# Dressing an acidic helix: nanobody variants against a UbiC transcription regulator-associated domain

The surface that this binder covers is dominated by an acidic helix. Glutamates line it, an isoleucine gives it a greasy spot, and beside it run strands that offer lysines and more hydrophobic side chains. The target is a UbiC transcription regulator-associated domain-containing protein from Erysipelotrichaceae; domains of this family typically sense small molecules for bacterial gene regulators. The binder is a nanobody, a single antibody domain that reaches its target mainly through three loops, CDR1, CDR2 and CDR3.

Target sequence: MNMEDVHIVKELDKFSSVTHAIRAQGLHFSYKILICEVQEANRRISKQLGLSLASKVFCLKKIRIVEGKPRSIETTYVDYRKVPGIEKHDFTDQSFYDKIKELYGLESTKSEEEIFIVEANEEEKEILELQEDDNEVLLIKGKAYTDNDVSPLEYFELIAIPSFYRFRSVMPYE

Starting nanobody: DVQLQASGGGSVQAGGSLRLSCVASQNIRGFSIVGWYRQVPGSQRERVALILGINLIYAGSVEGRFTISRDNAKNSIYLQMNNLKPEDSAVYYCRAISKDSYWGQGTQVTVSS

Here is the predicted structure of the unmutated complex.
């Protein structure tokens, strides 16, 4: 089987996790943690989360390795006031979303996502092991919300190998 | 603009050791990836060792023999090469990566049998 044919289906019309999609297909994955720390939000992040400049945020940045090959770089930012102490946990083999539900009772009920094709920067090329003539990646940006919150719980960015993701939407008749 | 100066190459007999150094003209704390690559004539540059956040990544051919480190206070990246083999002979290049990437000038390592 050609390694380039390995992909997952991301359903655009319902809330689903990449982890669930990978496991449903019998694929093995692991993470390599790049950042797991409290930071001061810069202008971009503070705007996305509806926070003041330099507000404390938790940043988790990790590489998802599926079937032995890096497939995405996944970064999330969360208002630290909602998740005090989260940075003390190891997310190498634990779901961030399961952990924040367990520890803080936080669970997203709505998300907004935008998908772009962008040119990979040098860091992304190195991490994802892109070939010299393969410069394009998906950028998936999104916000997730809990019930009744006006401000997002989370702002996330994924930089992903385009051939790894297939997007699917089912549109019912009215 | 960042300039990188690599040094420490030379000739050594098989089984010997060398330490490569790379000094940056600016603070290297802002680079998410720093590392060493090598190239033999007629081949593409290959990854030897990287520091990627808290992770150290080595090519399989050098694992256990080479050690990469960084000293942010000295703006320096190091490669300790032990138990050198003739197949380690190459020009070695240091690299610092963020959104852009910067290469050092090469330093020649020659390992005689």
């Amino acid at each position: 089987m050609n390694m380039e044919d390995v992909h997952i289906v991301k359903e655009l019309d319902k809330f689903s996790s990449v982890t669930h999609a990978i496991r449903a297909q019998g694929l093995h994955f692991s993470y390599k943690i790049l950042i797991c720390e409290v930071q001061e939000a810069n202008r971009r992040i503070s705007k996305q989360l509806g926070l003041s400049l330099a507000s404390k945020v938790f940043c988790l940045k990790k590489i998802r390795i599926v079937e032995g090959k890096p497939r995405s770089i996944e970064t999330t930012y969360v208002d630290y006031r909602k998740v005090p102490g989260i940075e003390k946990h190891d997310f190498t083999d634990q779901s961030f979303y399961d952990k924040i539900k367990e520890l803080y009772g936080l669970e997203s009920t709505k998300s907004e996502e935008e998908i772009f094709i962008v040119e990979a920067n040098e860091e992304e090329k190195e991490i994802l092991e892109l070939q010299e003539d393969d410069n394009e990646v998906l950028l998936i940006k999104g916000k997730a919300y809990t019930d009744n919150d006006v401000s997002p719980l989370e702002y996330f960015e994924l930089i992903a190998i385009p051939s790894f993701y297939r997007f699917r939407s089912v549109m019912p008749y009215e | 603009d960042v300039q990188l100066q690599a040094s420490g190459g030379g000739s050594v007999q098989a089984g010997g050791s060398l330490r490569l150094s790379c000094v940056a003209s600016q603070n290297i704390r802002g680079f998410s990836i720093v590392g060493w690559y090598r190239q033999v004539p007629g081949s593409q540059r290959e990854r030897v060792a990287l520091i990627l956040g808290i992770n150290l990544i080595y090519a399989g051919s050098v694992e256990g023999r080479f050690t990469i480190s960084r000293d942010n206070a000295k703006n320096s990246i190091y490669l300790q090469m032990n138990n050198l083999k003739p197949e380690d002979s190459a020009v070695y290049y240091c690299r610092a990566i963020s959104k852009d990437s910067y290469w050092g000038q090469g330093t020649q390592v020659t390992v005689s049998s």

Residues are numbered sequentially along each chain shown, not by an antibody scheme. Everything below, structures and outcomes alike, is computed by a structural model, not measured: plausible, but unverified.

On the target, the helix contributes Glu122, Glu123, Glu126 and Ile127, flanked by Asn121 and Glu129 in loops. The strands contribute Lys32, Ile33, Leu34, Ile35, Lys61 and Ile63. In the starting nanobody, Arg47 (framework) and Arg95 (CDR3) form salt bridges with the glutamates, and Tyr37 (framework) hydrogen-bonds to Glu126. Ile33 (CDR1), Leu50 and Leu52 (CDR2) and Ile97 (CDR3) supply hydrophobic contact. This nanobody is the first template, and each variant is compared with the template of the moment.

## Leu50His and Ser101Tyr

In the template, Leu50 in CDR2 lies against target Glu126, and Ser101 near the end of CDR3 sits against Glu122. This variant gives the first position a polar ring and the second a large aromatic one.

The variant is a far poorer predicted binder, and the template stays. The model no longer settles on a clear placement against the target, so no new contacts can be read. Tyrosine is much bulkier than serine, and crowding beside Glu122 may contribute, but the pair does not show which replacement matters.

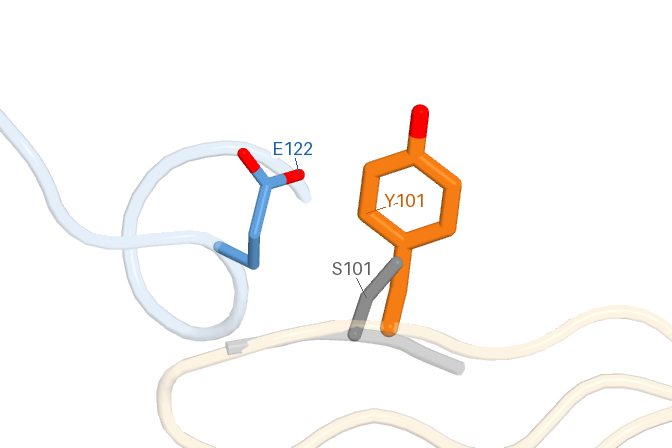
Close-up of Ser101Tyr with target residue Glu122; the old side chain is gray, the new one orange and the target blue. The close-ups each come from a single predicted structure, whose polar contacts are dashed; the text follows the consensus of the predictions, so the two can differ.

## Ser32Thr, Ser98Thr and Ser101Phe

Ser32 in CDR1 hydrogen-bonds to target Glu123. Ser98 in CDR3 meets the same glutamate through its backbone, while Ser101 rests against Glu122. Two serines become threonine, and the third becomes phenylalanine.

The modelled interface deteriorates severely, again without a trustworthy placement, and the template is kept. Threonine retains serine's hydroxyl, whereas phenylalanine is large and apolar beside a charged glutamate. That makes Phe101 a reasonable suspect, though not an isolated one.

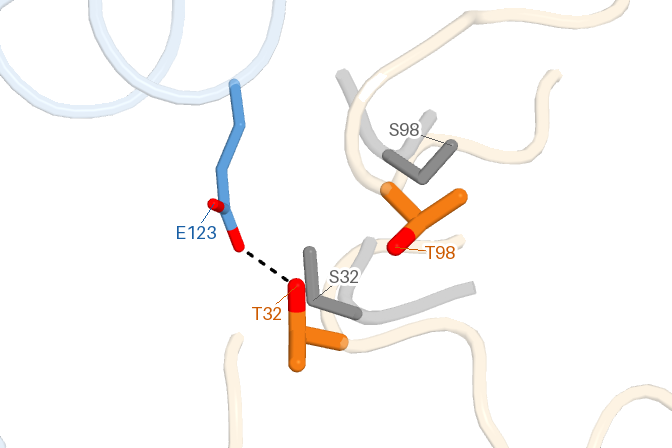
Close-up of Ser98Thr and Ser32Thr with target residue Glu123.

## Ile57Thr and Lys99Arg

Ile57, at the far end of CDR2, has no lasting contact with the target. Lys99 in CDR3 forms a backbone-to-backbone hydrogen bond with Glu122. One replacement trades a greasy side chain for a polar one; the other exchanges one positive charge for another.

This variant is predicted to bind more tightly and becomes the new template. Arg99 keeps the backbone hydrogen bond, and Thr57 only grazes target Lys32. These contacts hardly explain the gain, and the two replacements cannot be credited separately.

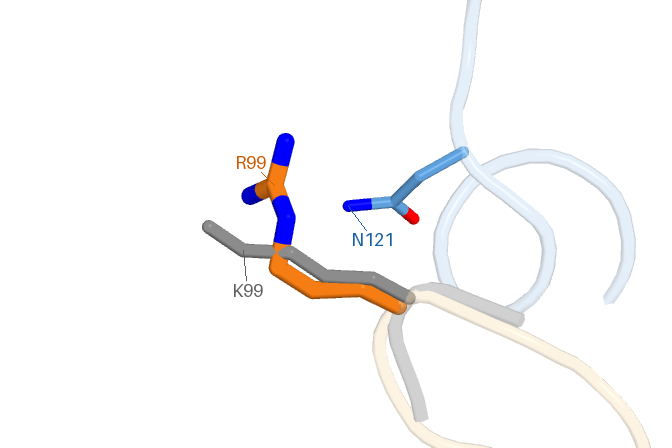
Close-up of Lys99Arg with target residue Asn121.

## Ser32Val, Gly53Ile and Arg95Thr

Ser32 holds its hydrogen bond to Glu123, Gly53 in CDR2 lightly touches Leu34, and Arg95 in CDR3 forms salt bridges with Glu122 and Glu126. The replacements put hydrophobic side chains at the first two positions and a short, neutral one at the third.

The result is a far poorer predicted binder, and the template does not change. The binding arrangement is no longer clearly defined. Losing the positive charge of Arg95 opposite two glutamates is a likely contributor, but the other replacements could matter too.

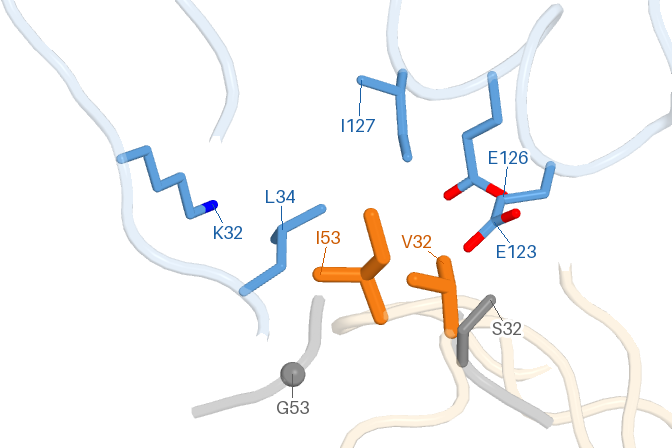
Close-up of Ser32Val and Gly53Ile with target residues Lys32, Leu34, Glu123, Glu126 and Ile127.

## Arg95Lys, Ser98Thr and Asp100Ser

Here Arg95 keeps its charge but changes shape. Ser98, with its backbone hydrogen bond to Glu123, becomes threonine, and Asp100, which lightly touches Glu122, becomes serine.

The variant is predicted to bind more weakly, so the template stands. Lys95 keeps the salt bridge with Glu126 but not the one with Glu122. Thr98 has no lasting contact, and the backbone hydrogen bond of the neighbouring Arg99 disappears. Ser101 now hydrogen-bonds to Glu122 instead of resting against it. Lysine's single charged amine may serve two glutamates less well than arginine's broader charged group, though the three changes remain entangled.

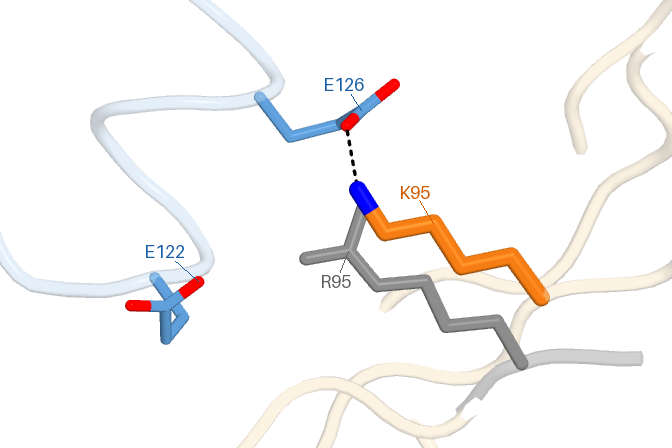
Close-up of Arg95Lys with target residues Glu122 and Glu126.

## Ser32Tyr, Ile54Trp and Ser101Arg

Ser32 hydrogen-bonds to Glu123, Ile54 in CDR2 brushes Ile33 of the target, and Ser101 lies against Glu122. All three gain much larger side chains, and the one at position 101 also brings a positive charge towards an acidic surface.

The modelled interface deteriorates severely, and the variant is set aside. No dependable arrangement remains from which to read contacts. The added bulk is a plausible cause; whatever attraction Arg101 might offer does not rescue the combination.

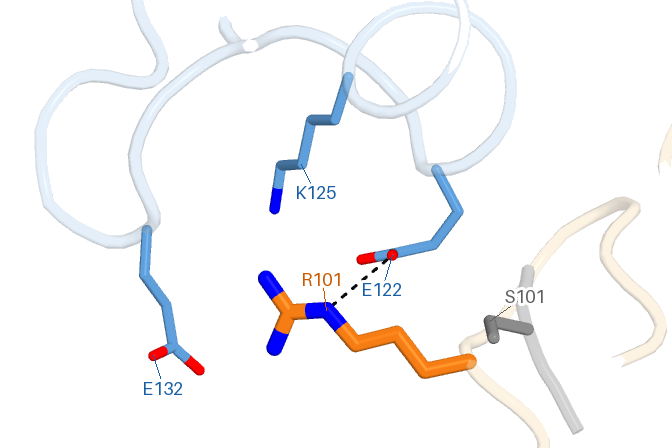
Close-up of Ser101Arg with target residues Glu122, Lys125 and Glu132.

## Leu50Arg and Arg99Leu

This variant moves a positive charge from one loop to another. Leu50 rests against Glu126, and Arg99 holds its backbone hydrogen bond to Glu122. Arginine enters CDR2 as leucine replaces arginine in CDR3.

It is a poorer predicted binder, and the template is retained. Arg50 does form a salt bridge with Glu126, and Leu99 keeps the backbone hydrogen bond while lying against Asn121. Yet Tyr37 loses its hydrogen bond to Glu126, and Arg47 its salt bridge with Glu129. The new charge may disturb the existing polar network, so that a salt bridge gained is not a net gain.

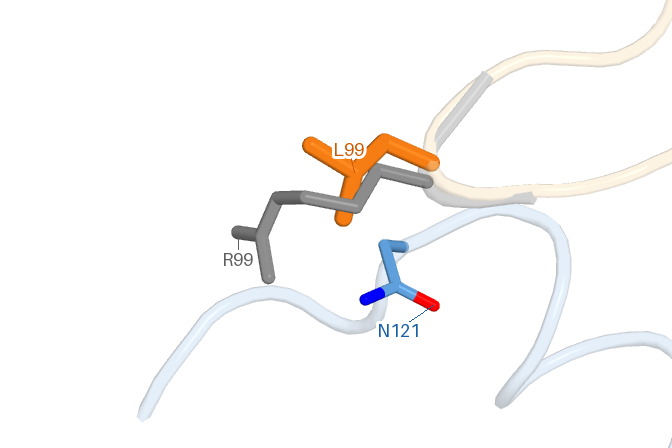
Close-up of Arg99Leu with target residue Asn121.

## Ser32Asn and Ile33Leu

Both replacements are conservative and sit side by side in CDR1. Ser32 hydrogen-bonds to Glu123; Ile33 nestles against Glu123, Glu126 and Ile127.

Even so, the variant is predicted to bind far more weakly, and the template remains. Leu33 reaches the same target residues as isoleucine did, but Asn32 only skims Ile35 and Glu123, without the hydrogen bond. The larger asparagine may fit less well than serine. Still, the contacts alone do not account for so large a drop.

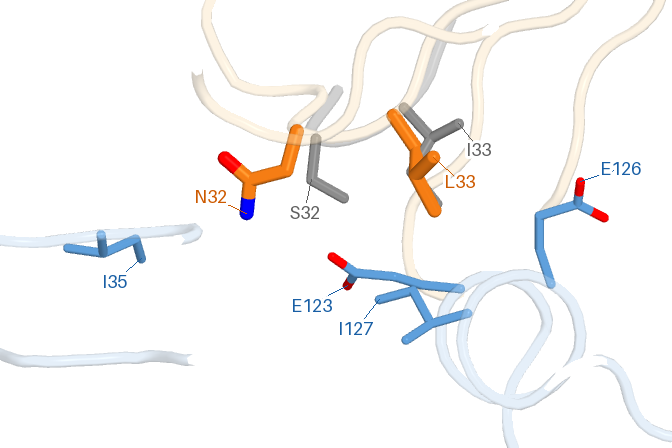
Close-up of Ile33Leu and Ser32Asn with target residues Ile35, Glu123, Glu126 and Ile127.

## Gly53Arg, Ile54Gln and Ser98Asp

Gly53 touches Leu34 lightly, Ile54 does the same to Ile33, and Ser98 hydrogen-bonds to Glu123 through its backbone. The variant introduces a long basic side chain, a polar one and an acidic one.

The prediction is essentially level with the template, which is kept. Arg53 spreads over Leu34 and Ile35, while Gln54 makes no lasting contact. Asp98 only skims Glu123, without the backbone hydrogen bond, and binder Ile33 no longer reaches Ile127. The extra reach of Arg53 may offset losses elsewhere.

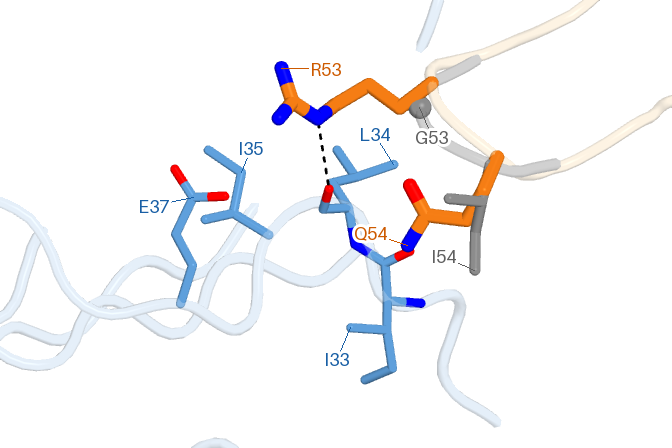
Close-up of Gly53Arg and Ile54Gln with target residues Ile33, Leu34, Ile35 and Glu37.

## Ser32Asp and Ser101Asp

Two small serines that face glutamates, Ser32 at Glu123 and Ser101 at Glu122, both become aspartate.

The variant is a far poorer predicted binder, and the template is unchanged. The model gives no reliable placement. Like charges repel, so adding negative charge opposite an acidic helix is a natural explanation, though the two positions are not tested apart.

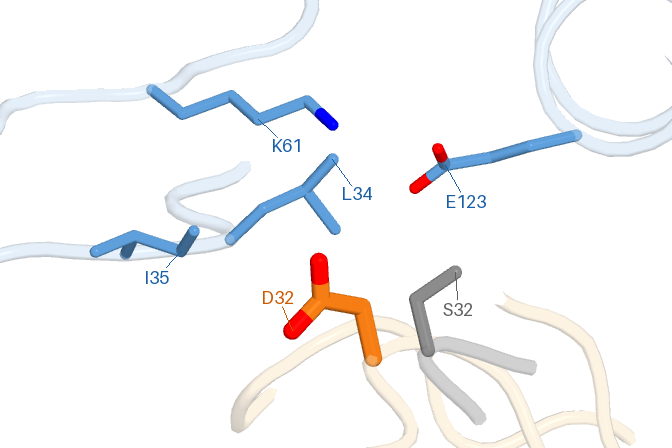
Close-up of Ser32Asp with target residues Leu34, Ile35, Lys61 and Glu123.

## Gly53Tyr, Leu56Pro and Asp100Asn

Gly53 has only its light touch on Leu34, Leu56 in CDR2 has no lasting contact, and Asp100 in CDR3 skims Glu122. They become tyrosine, proline and asparagine.

The modelled interface improves, and this variant becomes the template. Tyr53 lies against Leu34, Ile35, Lys61 and Glu123, and hydrogen-bonds to both Lys61 and Glu123. Pro56 still makes no lasting contact, Asn100 still only skims Glu122, and Leu52 gives up its packing against Leu34. An aromatic ring with a hydroxyl suits this mix of greasy and polar neighbours, making Tyr53 the likeliest contributor, but not a proven one.

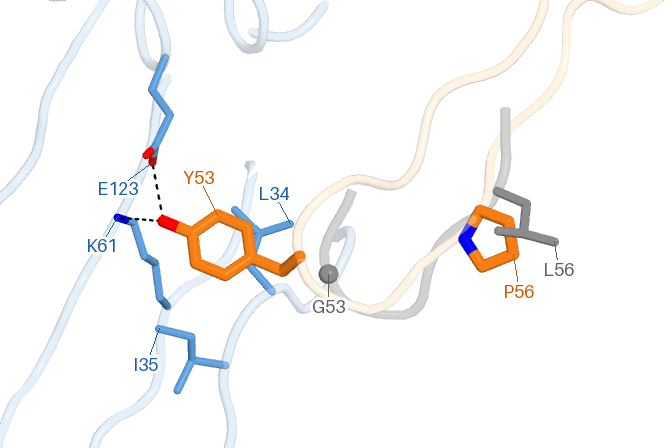
Close-up of Gly53Tyr and Leu56Pro with target residues Leu34, Ile35, Lys61 and Glu123.

## Tyr53Ala and Pro56Leu

Tyr53 now spans Leu34, Ile35, Lys61 and Glu123, with hydrogen bonds to the last two, while Pro56 has no lasting contact. This variant trims the tyrosine to alanine and returns position 56 to leucine.

It is predicted to bind far more weakly, and the template holds. Ala53 touches only Leu34, and Leu56 touches nothing lastingly. Leu52 gains contact with Leu34 and Ile127, and Asn55 with Lys32, without making up the difference. Losing the tyrosine's ring and hydroxyl is the likeliest reason, although position 56 changes as well.

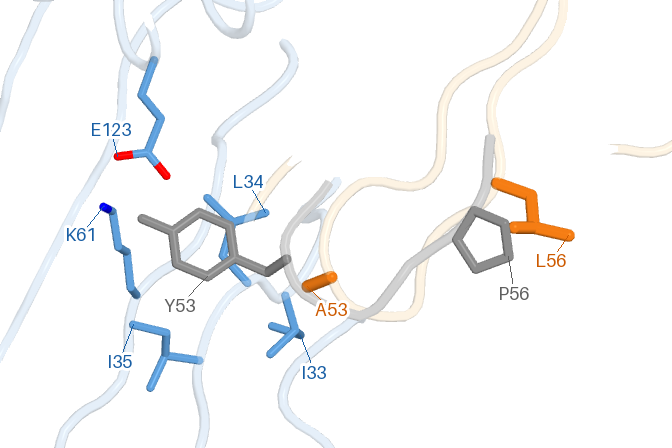
Close-up of Tyr53Ala and Pro56Leu with target residues Ile33, Leu34, Ile35, Lys61 and Glu123.

## Arg29Ser, Gly30Ile and Ser32Thr

All three replacements fall in CDR1. Arg29 and Gly30 have no lasting contact with the target; Ser32 hydrogen-bonds to Glu123.

The predicted binding is practically unchanged, and the template stays. Thr32 preserves the hydrogen bond, as its hydroxyl would allow, and positions 29 and 30 remain clear of the target.

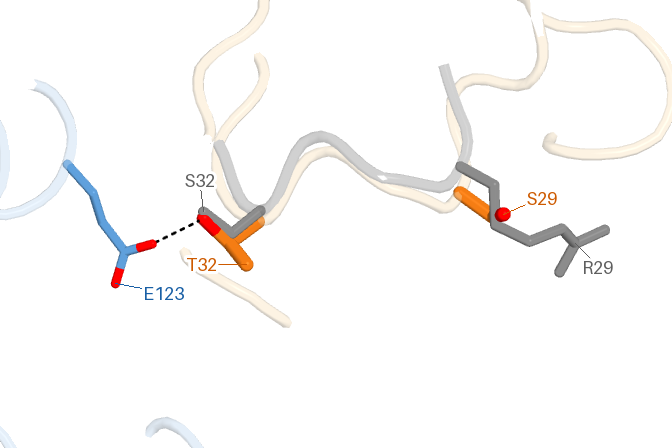
Close-up of Ser32Thr and Arg29Ser with target residue Glu123.

## Gly30Ile, Ser32Thr and Leu52Met

Gly30Ile and Ser32Thr appear again, now with a change in CDR2. Leu52 lightly touches Lys32, Leu34, Ile63 and Ile127, and methionine takes its place.

The variant is predicted to be on a par with the template, which is not replaced. Thr32 again keeps the hydrogen bond to Glu123, and Met52 settles against Ile127. One flexible hydrophobic side chain seems able to stand in for another here.

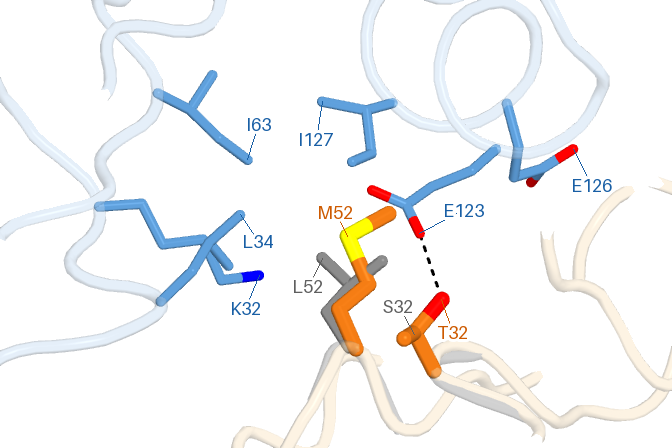
Close-up of Leu52Met and Ser32Thr with target residues Lys32, Leu34, Ile63, Glu123, Glu126 and Ile127.

## Arg29Ser and Ser101Gly

Arg29 has no lasting contact, and Ser101 rests against Glu122. The variant removes the long side chain from one and the short side chain from the other.

The outcome is about even, so the template carries on. Gly101 merely skims Glu122. The side chain of Ser101 therefore appears to contribute little, provided that Arg29Ser is not masking a small loss.

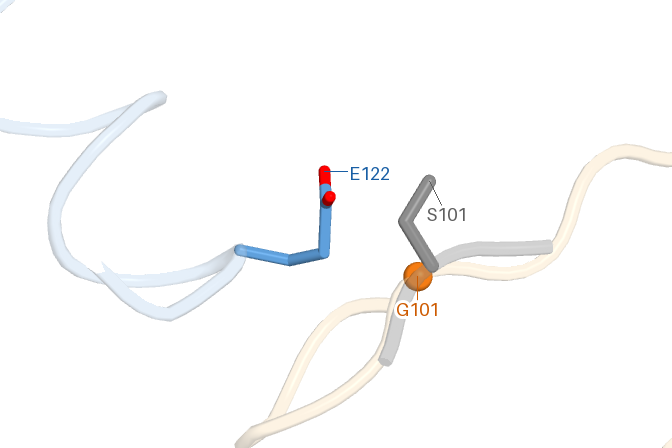
Close-up of Ser101Gly with target residue Glu122.

## Ile33Arg, Ser98His and Ser101Tyr

Ile33 contacts Glu123, Glu126 and Ile127; Ser98 hydrogen-bonds to Glu123 through its backbone; Ser101 sits against Glu122. Arginine, histidine and tyrosine replace them.

The modelled interface deteriorates severely, and the template is retained. No credible placement emerges. Arg33 could in principle attract the glutamates, but it gives up a hydrophobic partner for Ile127, which may be part of the problem. The larger side chains at 98 and 101 are equally open to suspicion.

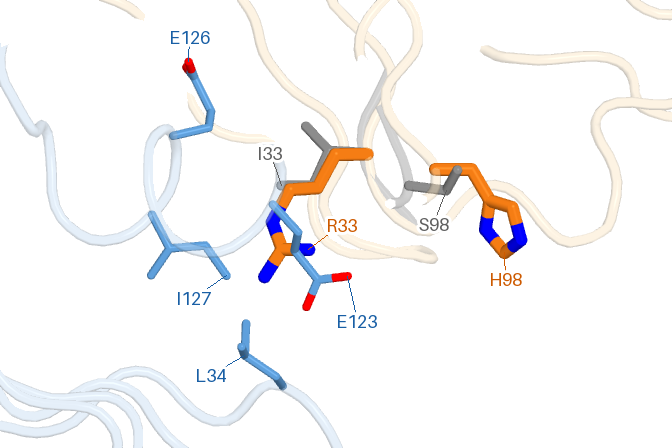
Close-up of Ile33Arg and Ser98His, with the variant laid onto the earlier design's pose, and target residues Leu34, Glu123, Glu126 and Ile127.

## Ile97Val and Arg99Pro

Ile97 in CDR3 lies against Glu122, Glu123 and Glu126, and Arg99 provides its backbone hydrogen bond to Glu122. Valine trims the first, and proline replaces the second.

The variant is a poorer predicted binder, and the template stands. Val97 no longer reaches Glu126, consistent with its smaller size. Pro99 rests against Asn121 but loses the backbone hydrogen bond. Ser98 loses its own to Glu123, Arg47 its salt bridge with Glu129, and Ile33 its contact with Ile127. New contacts from Leu52 and Asn55 do not compensate, and the two replacements cannot be told apart.

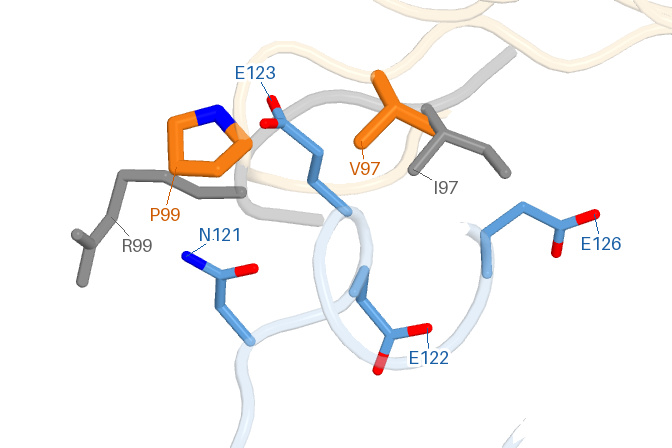
Close-up of Ile97Val and Arg99Pro with target residues Asn121, Glu122, Glu123 and Glu126.

## The best design

The best predicted binder is the template created by Gly53Tyr, Leu56Pro and Asp100Asn, built on Ile57Thr and Lys99Arg. It is predicted to be far better than the starting nanobody, with moderate confidence in its modelled interface.

Best design: DVQLQASGGGSVQAGGSLRLSCVASQNIRGFSIVGWYRQVPGSQRERVALILYINPTYAGSVEGRFTISRDNAKNSIYLQMNNLKPEDSAVYYCRAISRNSYWGQGTQVTVSS

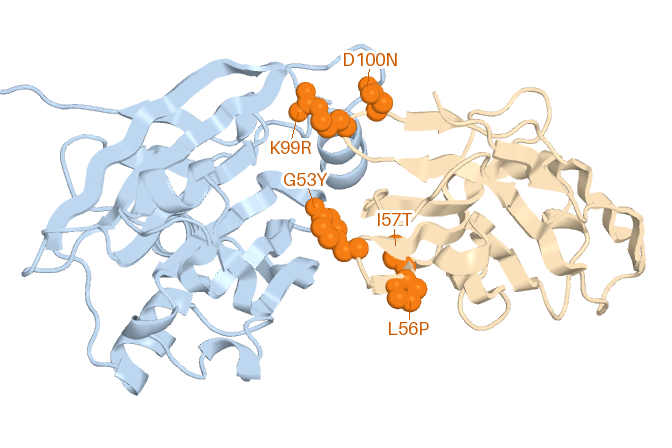
The whole final complex, with the target pale blue, the binder pale orange, and the side chains that differ from the start shown as orange spheres.

## What this target wants from a binder

The predictions favor a binder that answers the acidic helix with well-placed positive charge. Arg95 bridges Glu122 and Glu126, and both lysine and threonine there appear in weaker variants. Arg47 and Tyr37 complete the polar network around Glu126; neither is varied, so their importance is inferred from contacts alone. Extra charge is no substitute for placement, as the variant with Arg50 suggests.

Hydrophobic side chains belong between these polar contacts. Ile33, Leu50 and Ile97 are best left alone on present evidence, though every replacement there comes with a partner. Position 52 accepts leucine or methionine. Position 53 favors tyrosine, which can meet the greasy strand and hydrogen-bond to Lys61 and Glu123; alanine looks much poorer, again with a second change alongside.

Position 32 wants a small side chain with a hydroxyl: serine and threonine both keep the bond to Glu123, while valine, tyrosine, asparagine and aspartate appear only in much weaker variants. Position 101 seems to want something small, since glycine is tolerated but tyrosine, phenylalanine, arginine and aspartate all feature in severe losses. At 98 and 99 the backbone makes the contacts. Arginine is the favored choice at 99, and serine is the safe one at 98, although aspartate is tolerated in one combination.

What to avoid, then, is bulk near Glu122, added negative charge facing the helix, and changes that disturb the CDR3 backbone. Positions 29 and 30 look freer to vary. These remain predictions, and single replacements, tested experimentally, would be needed to separate the effects that are entangled here.